# Side-chain changes in a minibinder against an ArnR1-like domain

The target was an ArnR1-like winged helix-turn-helix domain-containing protein from Nitrosocosmicus.

Target sequence: MSGTSSFESDEESERKVRSIILAHLYMQKREKQDKVSFQEIEDIVSSMDQSYLKLDLGKLWNNSNLVKITDSNEFTITDEGMAEEEKRIKENRIID

Starting binder: SSSRARKVFKALFRLVRRSGSKDAVTTAIRELKKAGLSDETARYYAYIIFNFLREQAEGEEEDQ

Predicted complex (target, then binder):
Amino acid sequence: MSGTSSFESDEESERKVRSIILAHLYMQKREKQDKVSFQEIEDIVSSMDQSYLKLDLGKLWNNSNLVKITDSNEFTITDEGMAEEEKRIKENRIID
Amino acid sequence: SSSRARKVFKALFRLVRRSGSKDAVTTAIRELKKAGLSDETARYYAYIIFNFLREQAEGEEEDQ
């Protein structure tokens, strides 16, 4: 809570992380890799912005059916997650 | 396989951050297609990464 009204909220940070991680999990699933380690997710998140490591990465999808987190902190994309990412890819074709 | 994808993502973040330009996006698309992604998917990832980094650097351009 930094007091800058146009700066990034925690919710916005979570959306950005979820978006990039979903894309990564989608790509891994296409390569027949069903599970992605916590370390690999952490590496991607720190590359985005090291401050995002404060986010509870294990809870990002608690209320969503797109990604599941195992008891070993491994991330896996669901069939719903695959469909959602494919939909997002098609919708973003409207790029100048 | 999975480590290759991770390395590609890390490299793309570094590349786009360093350039901040359309050349970086084109290079990112090429690298993702080499990793086996379709043209549409590679463009999607590259634009997602580029937009994220642009927003981080400028605070949306209008925000000053």

All structures and outcomes described here were computed, and none was tested by experiment.

## The aromatic contacts and their polar neighbours

Round 1 combined F9H, in binder helix 1, with E55D, in helix 3, and the predicted direction of binding was downward. F9 had rested against target H24 and M27, while E55 formed a salt bridge with target K16. The variant could not be placed reliably; either the more polar ring or the shorter acid could have been responsible.

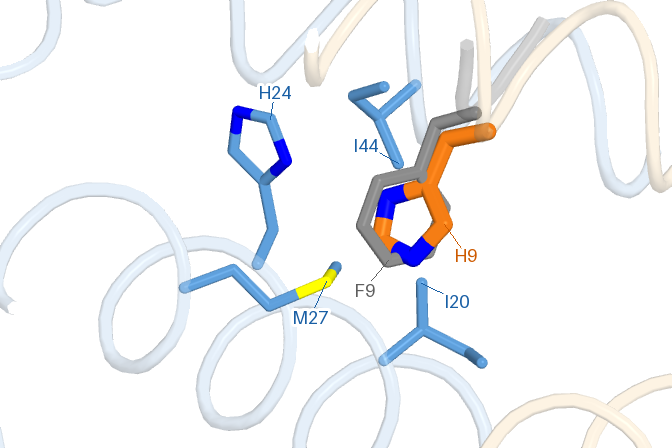
F9H beside target H24 and M27, with the old side chain gray, the new one orange and target residues blue. Only one of the repeated predictions is pictured each time, with dashes for its possible hydrogen bonds; some don't hold up in repeat predictions, and the text doesn't count them.

In round 2, F52N in helix 3 rendered the binder less potent in the model than the incumbent, still the starting design. The phenylalanine had lain against target K16, M48 and Y52. No dependable complex emerged, suggesting that a small amide could not cover this greasy patch.

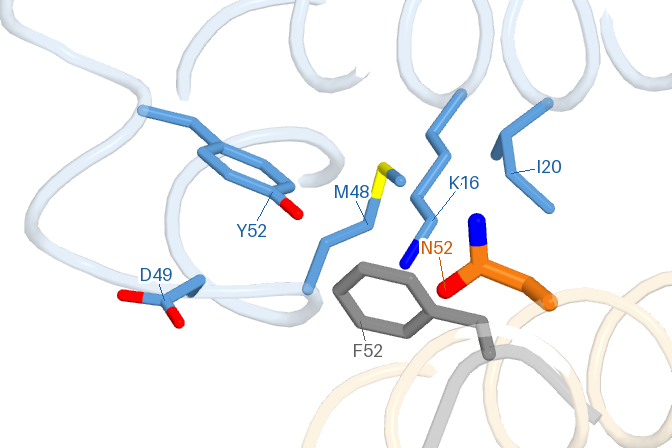
F52N with target K16, M48 and Y52.

Introduced together in round 3, F13N and Q56A impaired predicted binding. F13, in helix 1, had contacted target I20, S47 and M48, and Q56, in helix 3, had hydrogen-bonded to target D49. The binding geometry became uncertain, and the lost ring and lost amide could not be weighed separately.

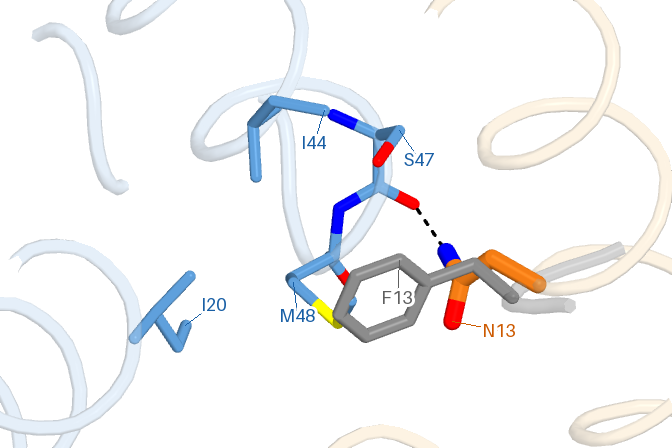
F13N with target I20, S47 and M48.

## The two ends of the binder

Under G59R and E60A, in round 4, the modelled interface became stronger, and this variant became the incumbent. Neither position, late in helix 3, had held a lasting contact. R59 now lay along target S6 and E8 and formed a salt bridge with target E12, despite the like charge of target K16 nearby. A60 grazed target S5, which binder D63 also reached. Adding a base and removing an acid plausibly both suited this acidic stretch.

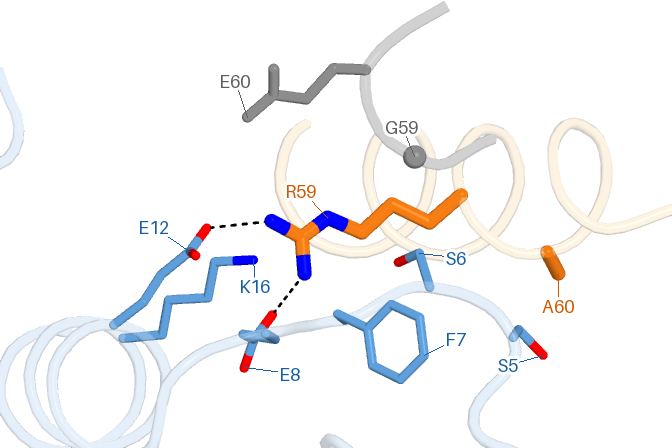
G59R and E60A with target S5, S6, E8, E12 and K16.

For R6S in round 5, predicted binding moved upward, and the change was kept. In the incumbent, this helix 1 arginine had leaned on target H24 and E40. Serine only brushed those residues and target M27 and Q28, and binder Q56 lost a hydrogen bond to target K16. These contacts did not explain the gain.

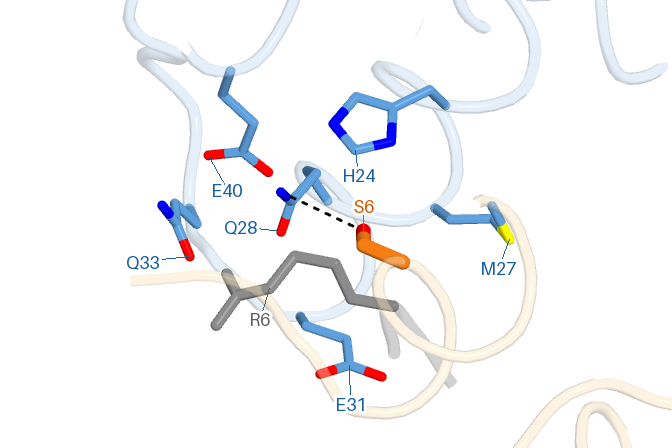
R6S with target H24, M27, Q28 and E40.

## The helical faces and the N-terminal loop

Round 6 returned to F52N, which left the binder far less potent by prediction than the new incumbent. With the ring removed from target K16, M48 and Y52, there was again no reliable placement. The intervening gains evidently could not compensate.

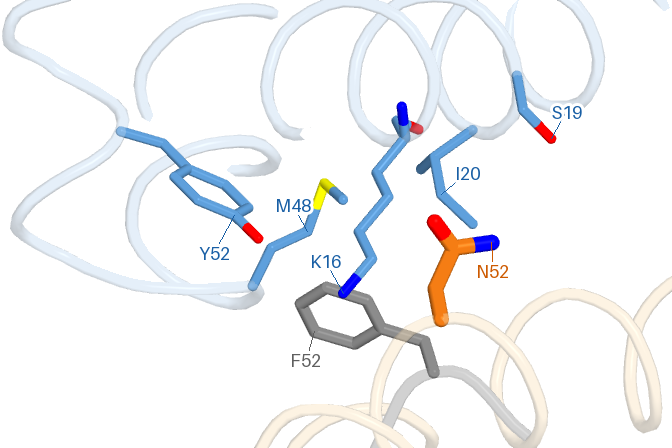
F52N with target K16, I20, M48 and Y52.

When introduced in round 7, F13A, A35S and E40R severely impaired computed binding. F13 had covered target I20, S47 and M48; A35, in helix 2, had skimmed target E31; and E40, in helix 3, had rested on target I89. The complex became ill-defined. Loss of the large F13 ring was a plausible cause, though not an isolated one.

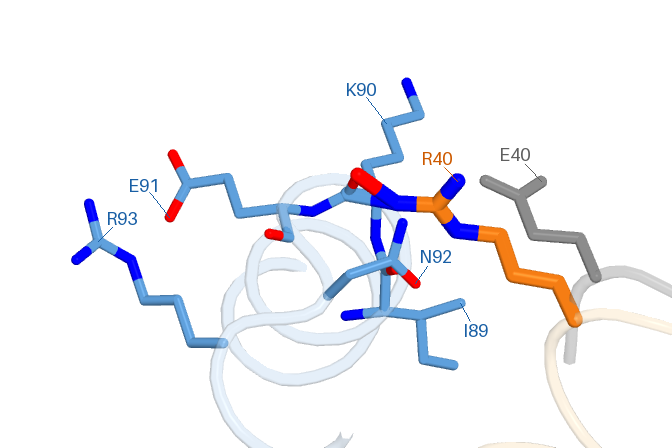
E40R with target I89, K90 and R93.

With Y45N and D63F, both in helix 3, round 8 produced a much weaker predicted interface. Y45 had spread over target A23, Y26 and M27 and hydrogen-bonded to target E85, while D63 had hydrogen-bonded to target S6. No trustworthy arrangement remained. Asparagine lacks tyrosine's surface and reach, and phenylalanine lacks aspartate's acceptor oxygens, so either could have mattered.

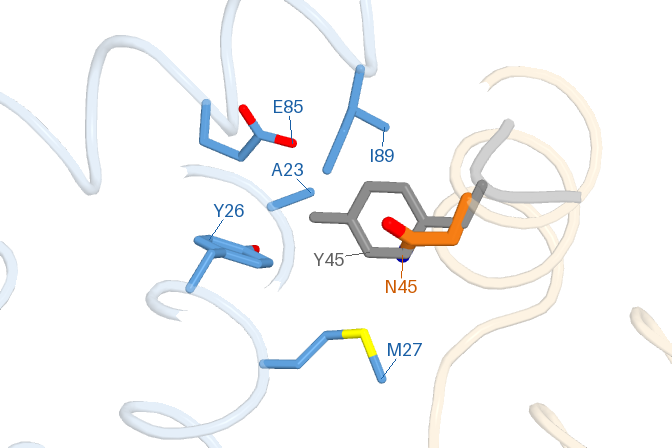
Y45N with target A23, Y26, M27 and E85.

Round 9 tested S3L, in the N-terminal loop; the computed trend in binding was upward, and the variant became the incumbent. Serine had touched target E31, whereas leucine found no consistent partner, and binder I48 lost contact with target I20. The contacts offered no reason for the improvement.

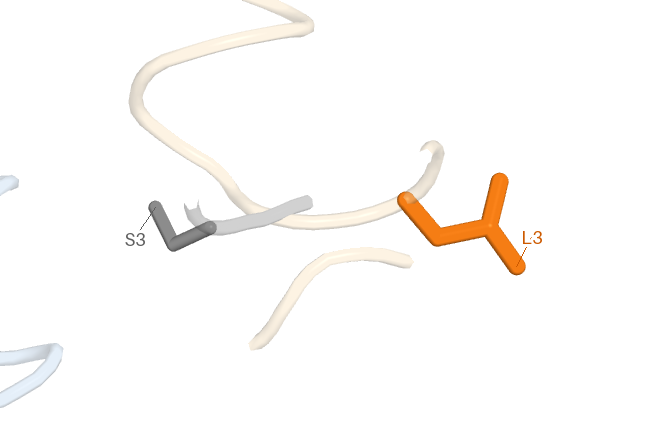
S3L, with the old binder laid onto the new pose and no target residue close enough to be drawn.

In round 10, R4W and F52Y made the modelled binder far less potent. R4, in the loop, had glanced off target Q28, E31 and Q33, while tryptophan made no stable contact. The new tyrosine retained target K16 and M48 and hydrogen-bonded to the latter's backbone, but lost target Y52. The binder shifted, gaining a salt bridge from its E40 to target R30 while its F9 left target A23 and M27. The new polar bonds apparently did not repay the lost packing.

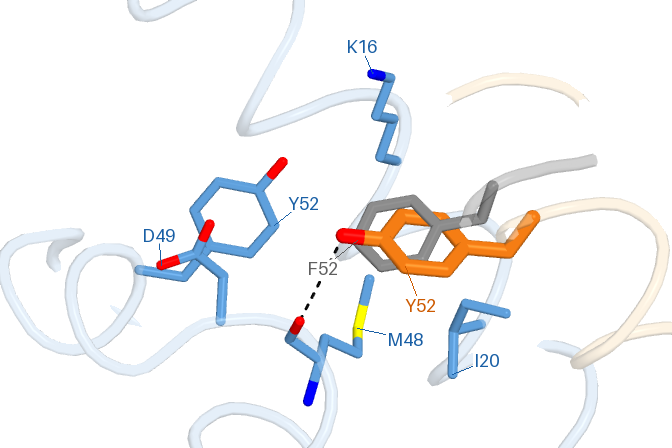
F52Y with target K16, M48 and Y52.

The introduction of A5P, E40K and L53V in round 11 improved predicted binding, and all were carried forward. P5, at the start of helix 1 where proline is readily tolerated, sat against target E31, which alanine had only brushed. K40 retained target I89 and added target K90, presumably through its long aliphatic stem. Position 53, in helix 3, stayed out of the interface. Binder F13 also gained target I44, and D63 bonded to the backbone of target S6. No single change could be credited.

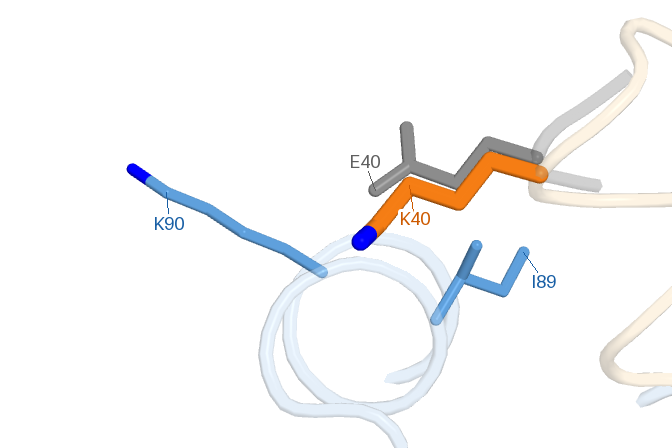
E40K with target I89 and K90.

Under F13I and T41V, in round 12, the computed interface weakened. V41, in helix 3, met target I89 as threonine had, but I13 kept only target I20, losing I44, S47 and M48. The binder moved, and despite new contacts along helix 3, its R17 lost hydrogen bonds to the backbone of target S47 and M48. Hydrophobicity without the ring's breadth seemed insufficient, although the changes were not separated.

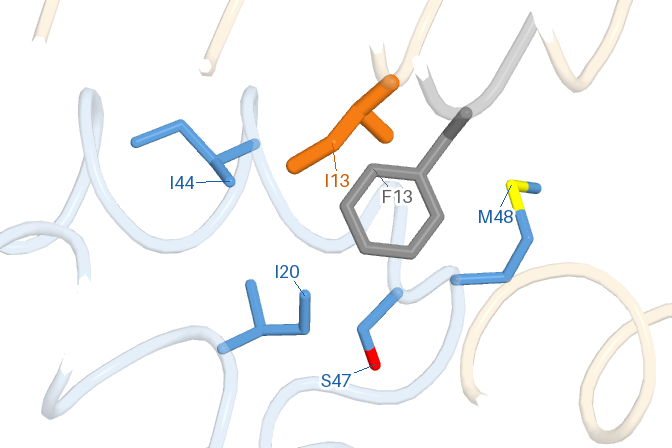
F13I with target I20, I44, S47 and M48.

## Helix 3 near target I20 and D49

For I48F in round 13, predicted binding turned sharply downward. Isoleucine had contacted target I94, and phenylalanine added target S19 and I20. However, binder F9 lost target I20, F13 lost target S47, and the salt bridge from R59 to target E12 disappeared. The larger ring probably crowded the interface and displaced better contacts.

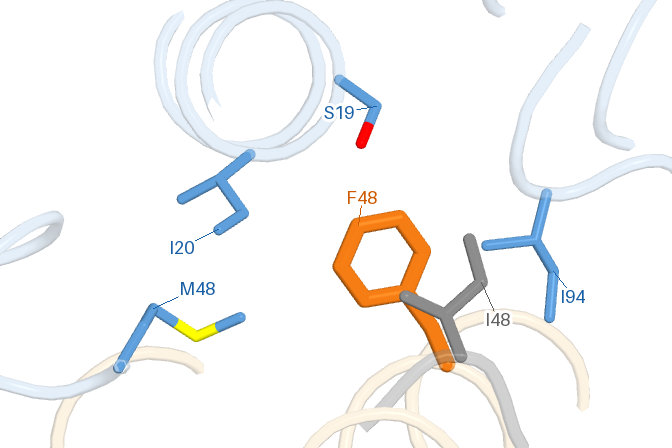
I48F with target S19, I20 and I94.

Round 14 combined Y47N, I48F and Q56L, yielding a binder expected to be much less potent than the incumbent. Position 47, previously without a steady partner, just reached target I94. F48 extended to target S19, I20 and A23, and L56 touched target D49 without glutamine's hydrogen bond. Binder F13, R17 and Y45 all lost contacts, again consistent with crowding.

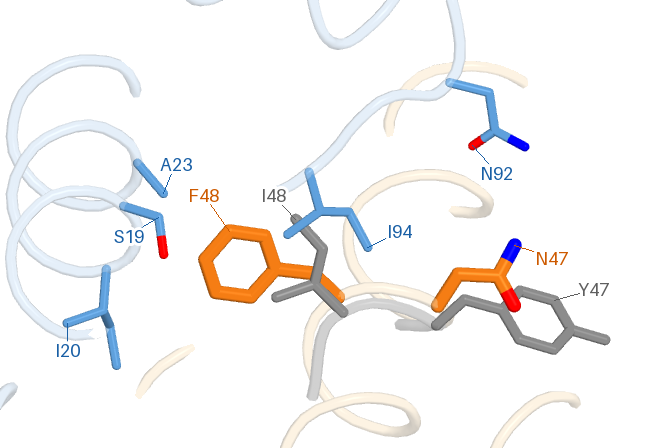
I48F and Y47N with target S19, I20, A23 and I94.

Introduced alone in round 15, Q56L impaired modelled binding. The hydrogen bond to target D49 gave way to faint contact with target M48 and D49. Binder R17 gained a salt bridge to D49 but lost its bond to the target S47 backbone, and D63 lost its bond to the target S6 backbone. Leucine appeared a poor partner for a carboxylate.

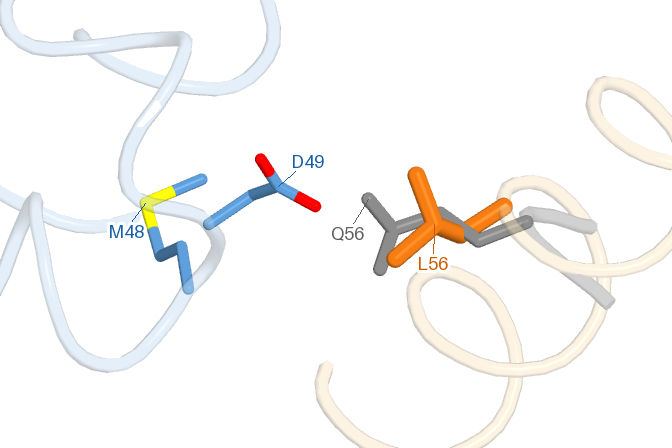
Q56L with target M48 and D49.

With R4K and Q56L in round 16, the predicted interface became weaker. Lysine preserved arginine's contact with target E31. L56 lay against target D49 and Y52, while binder F52 exchanged target Y52 for I20. The result resembled that of Q56L alone, pointing again to the missing amide.

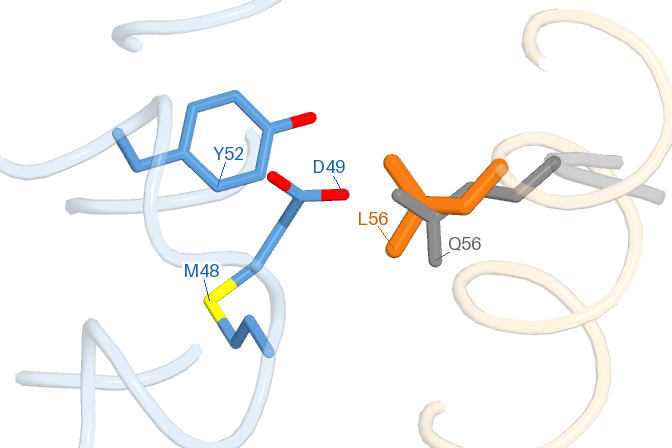
Q56L with target M48, D49 and Y52.

Round 17 paired I48F with Q56L, and predicted binding fell steeply. The incumbent's I48 had contacted target I94 and its Q56 had bonded to target D49, but the variant could not be positioned with confidence. Neither change offset the cost each had shown alone.

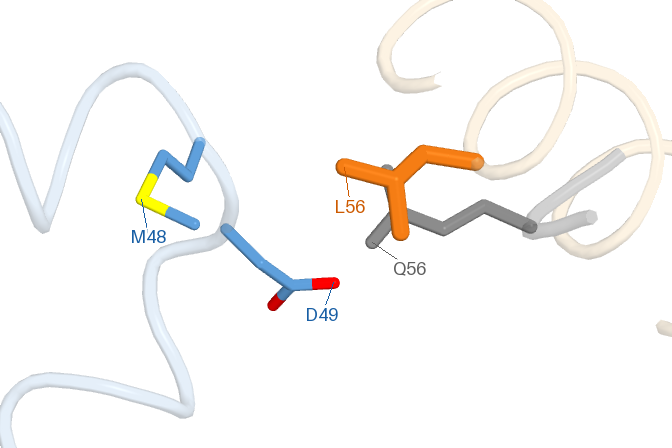
Q56L with target M48 and D49.

## What the target asked of a binder

The best design was the incumbent from round 11, carrying S3L, A5P, R6S, E40K, L53V, G59R and E60A. Its interface was modelled with confidence, and its predicted binding was far better than that of the starting design.

Best sequence: SSLRPSKVFKALFRLVRRSGSKDAVTTAIRELKKAGLSDKTARYYAYIIFNFVREQAERAEEDQ

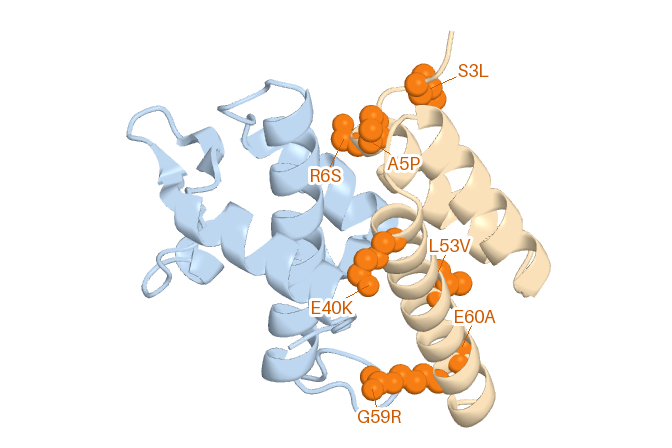
The whole final complex, with the target pale blue, the binder pale orange and side chains that differ from the start as orange spheres.

The predictions favored an aromatic core. Binder F9 and F13 covered the surface around target I20 and I44, F52 met target K16, M48 and Y52, and Y45 lay over target A23 and M27 while bonding to E85. Evidence was most direct for F52, since the others were changed only in combinations. Binder Y44, never varied, contacted target R88, I89 and N92 through I94, and position 48 favored isoleucine over a bulkier ring.

Around this core, the models favored complementary polar groups: binder Q56 for target D49, E55 for target K16, R59 for target E12, and R17 and D63 for target backbone. Binder S6 ultimately hydrogen-bonded to target E31, with P5 alongside, and K40 suited the surface of target I89 and K90.

The predictions argued against shrinking the core aromatics or making them more polar, enlarging position 48, and placing leucine opposite target D49. Added contacts were not favored when they came at the expense of established ones.